User: The target is an eCIS core domain-containing protein from Pseudanabaena, possibly a single domain of it: MTLALVATIGMSDVRFFADSETKSSLADEAWGQAGSIAYQAAARTMRSKNGEGVPLENVQKRYLRRYFLNYIDRVQIIYNAQMMDRWILGNVAVHFGQVETIAQTYCDRIYLRDDYKSEDAKQLSVLAHEMVHVRQCFQNGGLDQFGYQYFVEYKRAKQKYENNLMEREAYDIQSRFAKNNQ

The starting nanobody is: QVQLQESGGGLVQAGGSLRLSCTTSGFTSDNAALSWFRQAPGEEREFVGAIRLGGGGAYYADSVKGRFTISRDNAKNTFYLQMNSLKTEDTAVYYCAAMVADIDLSYGLLMFVYWGQGTQVTVSS

Where do they meet?

Reply: Every structure and outcome here is a computational prediction, not a measurement. Numbering is sequential along each chain, with no antibody scheme.

The nanobody covers a helical stretch of the target that includes Glu29, Gln33, Ile37 and Ala41. In CDR3, binder Leu109 and Met111 pack against this surface while forming backbone hydrogen bonds along a neighbouring target strand, at Arg86, Ile88 and Gly90. This design is the first reference, and each step modifies the best design so far.

User: What does Ala101Tyr+Ile103Met do?

Reply: It is predicted to be severely damaging. In CDR3, Ala101 grazes target Ile37 and Ala41, while Ile103 rests on Ala41, Ala42, Thr45 and Met84. The variant has no reliable pose. Tyrosine may crowd the helix, but the two effects cannot be separated.

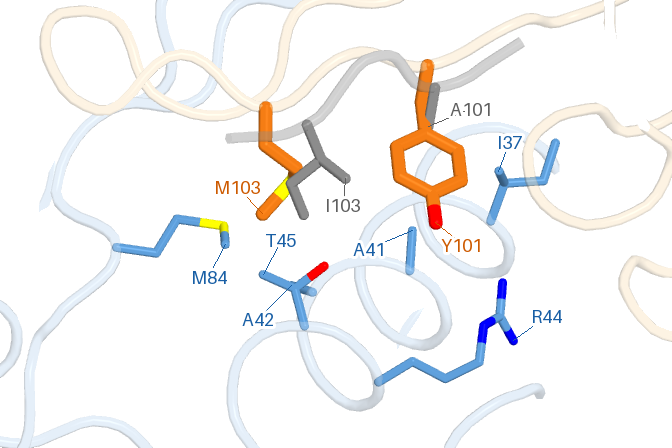
Ala101Tyr+Ile103Met overlaid on the reference pose, with old side chains gray, new ones orange and target residues, including Ile37, Ala41 and Met84, blue. Each close-up shows one of several predicted models, with close polar atoms joined by dashes; only those that persist from model to model count as bonds in the text.

User: And Met111Glu?

Reply: That is a large predicted loss. The methionine lies against target Ala34, Ile37 and Leu89, whereas the glutamate variant cannot be placed with confidence. Burying a charge among these nonpolar groups is probably costly.

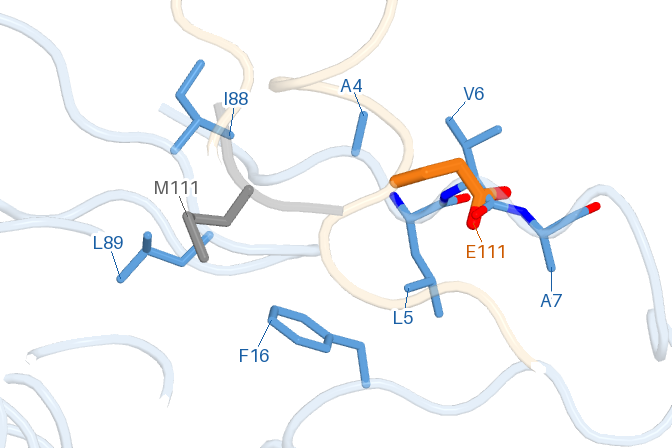
Met111Glu overlaid on the reference pose, near target Phe16, Ile88 and Leu89.

User: How does Val113Trp fare?

Reply: The modelled interface improves, making this the reference. In CDR3, valine touches target Phe16 and Phe17; tryptophan keeps only Phe17. The binder shifts, its Asp104 gaining a salt bridge to target Arg86 as its Arg52 loses one to Asp144. The benefit may come from this repositioning.

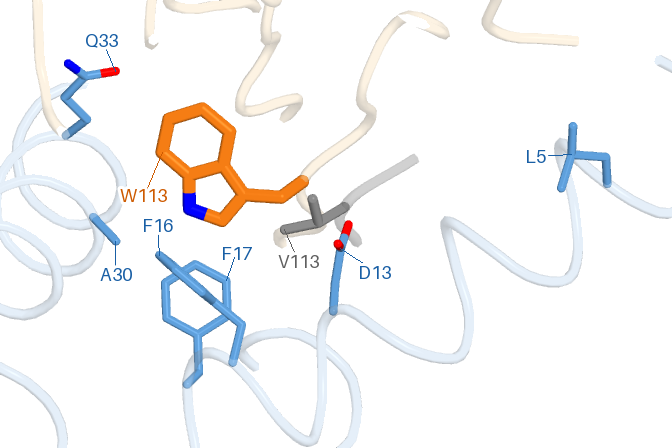
Val113Trp beside target Phe16, Phe17, Ala30 and Gln33.

User: What about Leu53Met?

Reply: It is predicted to be tolerated, with no real change, so the reference stays. This CDR2 residue keeps its contact with target Ile37 and, as methionine, also reaches Gln40, to no evident benefit.

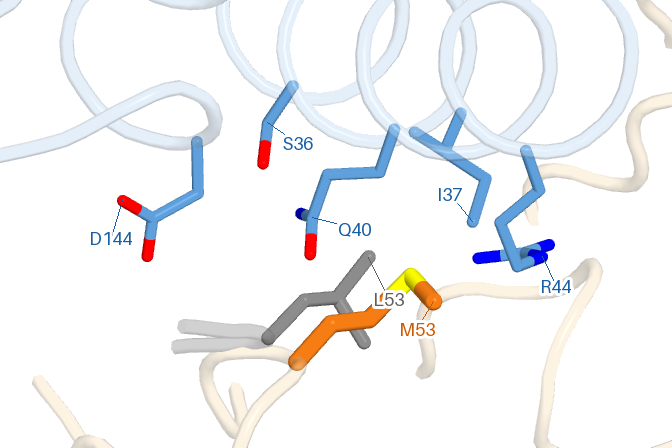
Leu53Met near target Ile37 and Gln40.

User: Ser35His+Met111Phe?

Reply: The pair badly underperforms in silico. Ser35 in CDR1 has no stable contact in this reference, while Met111 fits against target Ala34, Ala38 and Leu89. No dependable pose emerges. A rigid ring may fit poorly where flexible methionine sits, though histidine could also be responsible.

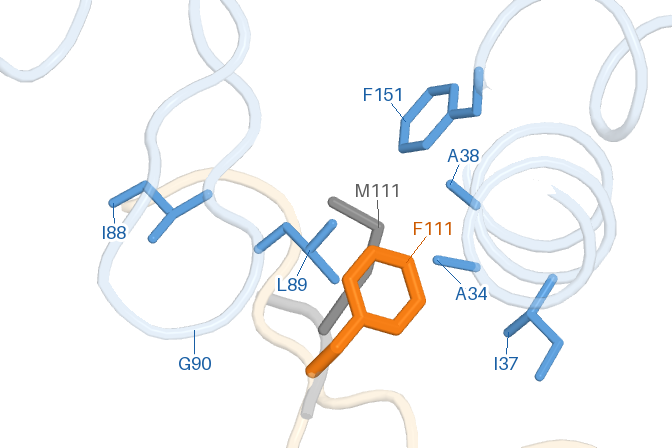
Met111Phe among target Ala34, Ala38, Leu89 and Phe151.

User: What happens with Tyr114Phe?

Reply: The modelled interface deteriorates. Neither ring at this CDR3 position steadily touches the target, so the effect of removing the hydroxyl seems indirect. The pose moves, separating binder Asp104 from target Arg86 and binder Met99 from Phe17.

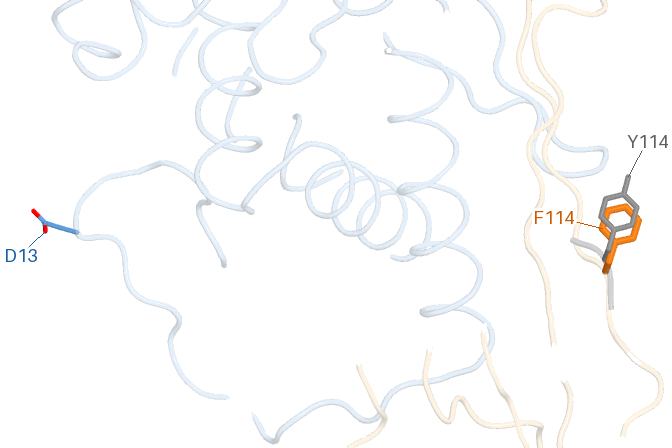
Tyr114Phe with target Asp13.

User: And Ser106Glu+Leu109Trp?

Reply: This step is predicted to be highly damaging. In CDR3, Ser106 hydrogen-bonds to target Arg86, and Leu109 nestles against Ala38 and Trp87. The variant finds no convincing placement. Tryptophan may be too bulky, but its effect is not isolated.

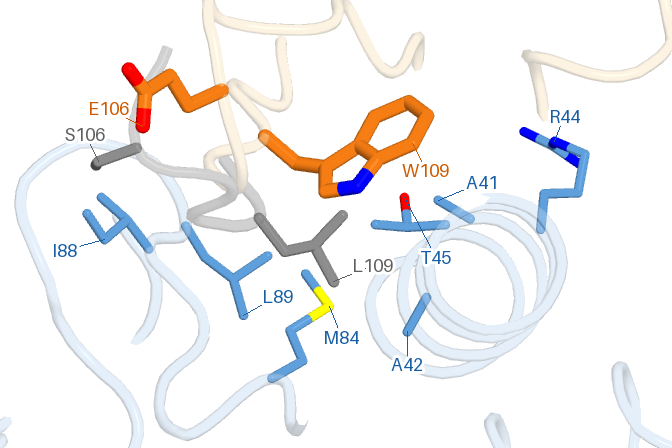
Ser106Glu+Leu109Trp near target Ala42, Thr45 and Met84.

User: What comes of Ala101Ile+Ser106Asp?

Reply: A large predicted loss results. Isoleucine packs against target Ile37 and Ala41, which alanine only brushes, but aspartate gives up serine's hydrogen bond to target Arg86. The binder moves, and its Asp104 salt bridge also breaks. Either substitution could be at fault.

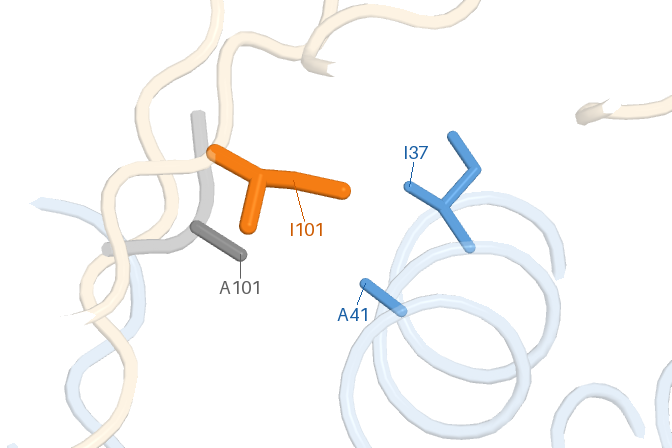
Ala101Ile beside target Ile37 and Ala41.

User: And Ala101Val alone?

Reply: It outperforms the reference in silico and replaces it. Valine also packs against target Ile37 and Ala41, and in the adjusted pose binder Leu109 reaches target Ala42, although Met99 and Trp113 leave target Phe17. A modest increase in nonpolar bulk plausibly fills spare room beside the helix.

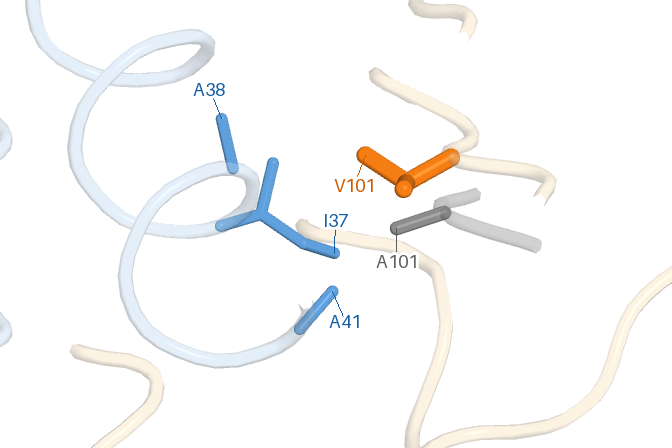
Ala101Val with target Ile37, Ala38 and Ala41.

User: How about Leu109Phe+Tyr114Gln?

Reply: The modelled interface deteriorates sharply. Leu109 sits among target Ala38, Ala42, Met84 and Trp87, while Tyr114 has no lasting contact. The variant lacks a trustworthy pose. Phenylalanine may overfill the pocket, but position 114 is also sensitive to change on its own.

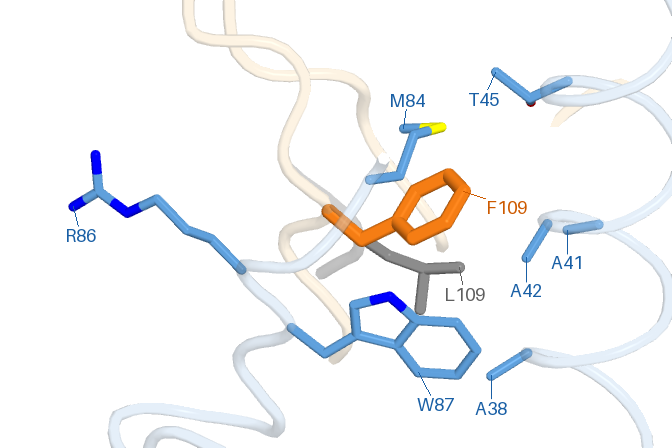
Leu109Phe among target Ala38, Ala42, Met84 and Trp87.

User: Leu109Arg?

Reply: This is predicted to be very damaging. Leucine's packing and backbone pairing give way to an uncertain pose, probably because a long, charged side chain suits that hydrophobic pocket poorly.

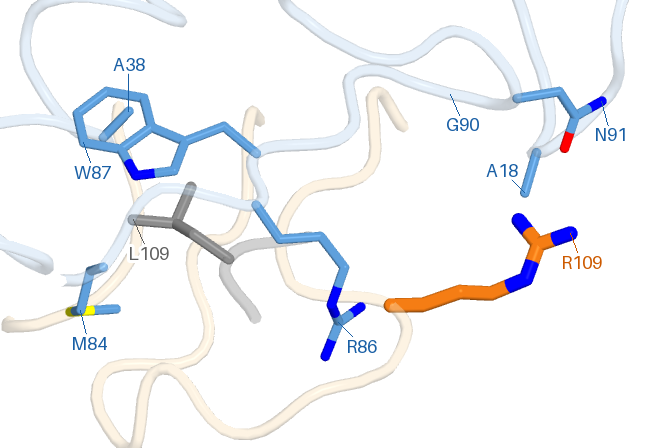
Leu109Arg overlaid on the reference pose, near target Ala38, Met84 and Trp87.

User: What does Leu105Ser do?

Reply: It brings a predicted gain and is carried forward. Although this CDR3 leucine touches the target in the starting design, it has no steady contact in the current reference, and neither does serine. The pose shifts, but the contacts do not explain the gain.

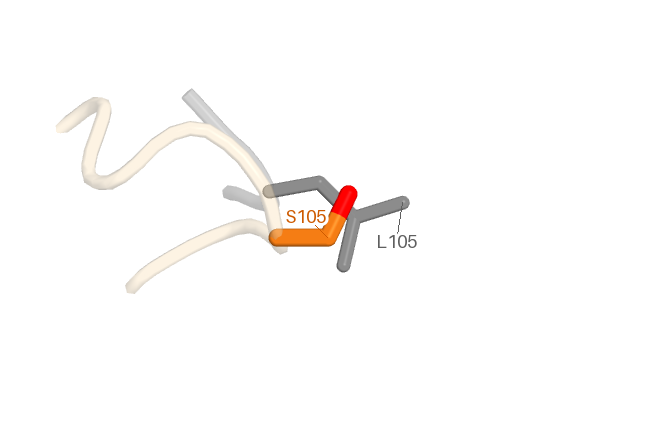
Leu105Ser, with the old binder overlaid on the new pose and no target residue close enough to draw.

User: And Tyr59Ala+Ser106Lys?

Reply: Together they underperform by a wide margin in silico. In CDR2, alanine cannot keep tyrosine's hydrogen bond to target Glu29, and lysine loses serine's faint contact with target Arg86. The binder shifts and loses its Asp104 salt bridge. These polar losses may matter, though neither substitution can be singled out.

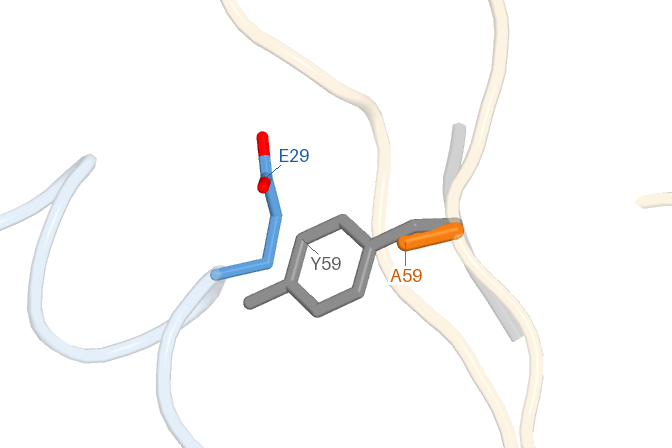
Tyr59Ala near target Glu29, with the old binder overlaid on the new pose.

User: What about Tyr107Gly?

Reply: The predicted effect is neutral, and the reference stands. This CDR3 tyrosine leans on target Thr45 and Lys49, whereas glycine just skims Met84. Binder Ser106 regains its hydrogen bond to target Arg86 in the shifted pose, perhaps offsetting the lost ring.

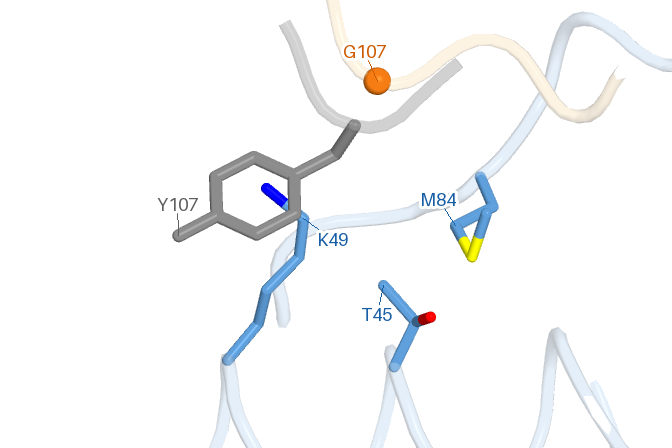
Tyr107Gly with target Thr45, Lys49 and Met84.

User: Gly54Ser+Phe112Asn?

Reply: The pair is predicted to be advantageous and joins the reference. Position 54 in CDR2 hardly touches target Gln40 either way. In CDR3, phenylalanine's packing on target Gly90 becomes a glancing contact with Thr8 and Gly90. The pose changes and binder Asn31 hydrogen-bonds to target Arg44, which may help, but neither substitution earns individual credit.

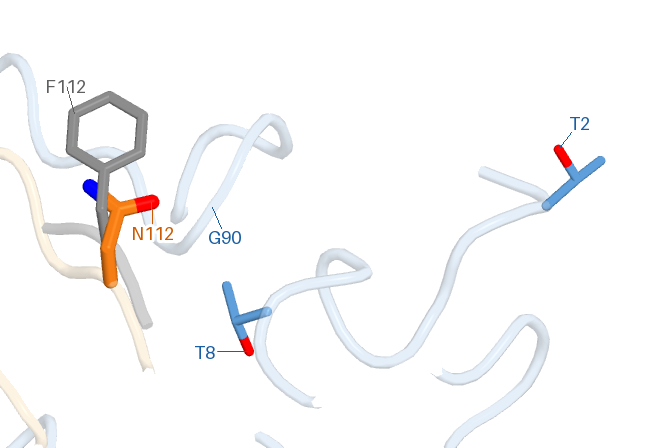
Phe112Asn near target Thr8 and Gly90.

User: How does Met99Phe fare?

Reply: It gives a predicted loss. The CDR3 ring keeps methionine's contacts with target Ala34 and Ile37 and adds Leu89, but binder Met111 loses its hold on Ala34. The two side chains may compete for space.

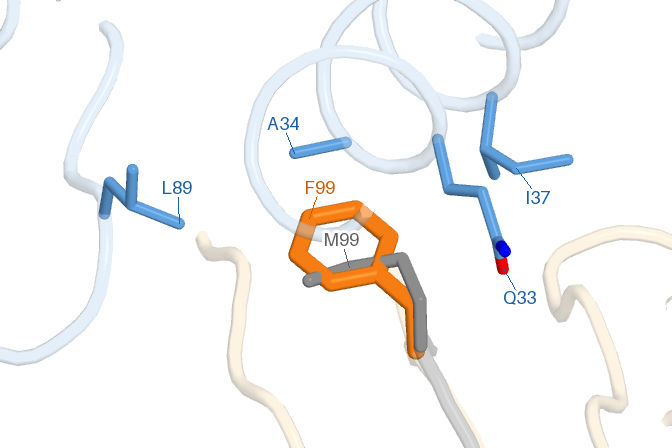
Met99Phe beside target Ala34, Ile37 and Leu89.

User: And Ala58Thr+Tyr107Asp?

Reply: The modelled interface improves, and both are kept. Position 58 in CDR2 has no steady contact before or after. Aspartate gives up tyrosine's packing on target Thr45 but stays against Lys49, now forming a salt bridge. That charge pairing is a plausible cause, though threonine may contribute.

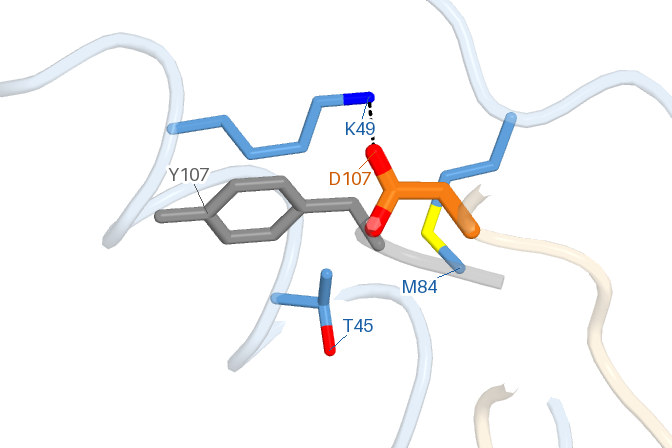
Tyr107Asp with target Thr45, Lys49 and Met84.

User: What happens with Trp113Thr?

Reply: It is predicted to be strongly damaging. In this reference, tryptophan packs against target Ala30 and Gln33 and hydrogen-bonds to the Ala30 backbone. Threonine only grazes Asp13 and Phe17, and as the binder moves, its Tyr59 loses the bond to target Glu29. Threonine seems too short to replace the indole.

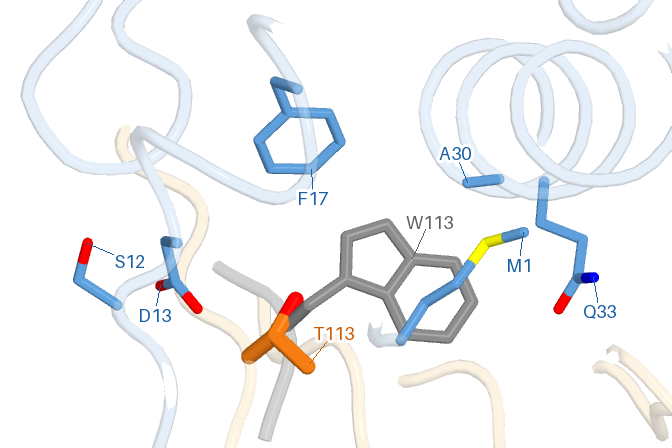
Trp113Thr near target Asp13, Phe17, Ala30 and Gln33.

User: Which design is best overall?

Reply: The one carrying Gly54Ser+Ala58Thr+Ala101Val+Leu105Ser+Tyr107Asp+Phe112Asn+Val113Trp, which far outperforms the start in silico and has a confidently predicted interface: QVQLQESGGGLVQAGGSLRLSCTTSGFTSDNAALSWFRQAPGEEREFVGAIRLSGGGTYYADSVKGRFTISRDNAKNTFYLQMNSLKTEDTAVYYCAAMVVDIDSSDGLLMNWYWGQGTQVTVSS

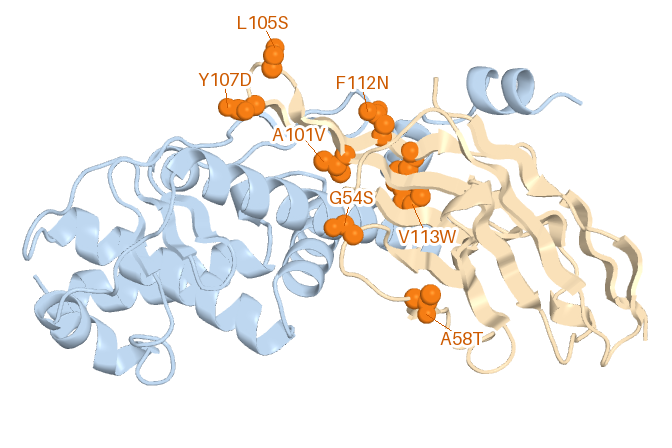
The whole final complex, with the target pale blue, the binder pale orange and side chains that differ from the start as orange spheres.

User: What does this target want from a binder?

Reply: The predictions favor a CDR3 that pairs its backbone with the target strand and sets well-sized nonpolar side chains against the helical face: leucine at 109, methionine at 99 and 111, valine at 101 and tryptophan at 113. Around that core, the favored design has polar partners, with binder Asp104 and Asp107 meeting target Arg86 and Lys49, and binder Tyr59 meeting Glu29. Serine is preferred to leucine at 105, and tyrosine to phenylalanine at 114, apparently for indirect reasons.

The predictions argue against charge at 109 or 111, a ring at 99 and a small residue at 113. Aromatics at 101, 109 or 111 and charges at 106 also look risky, though that evidence comes only from paired substitutions.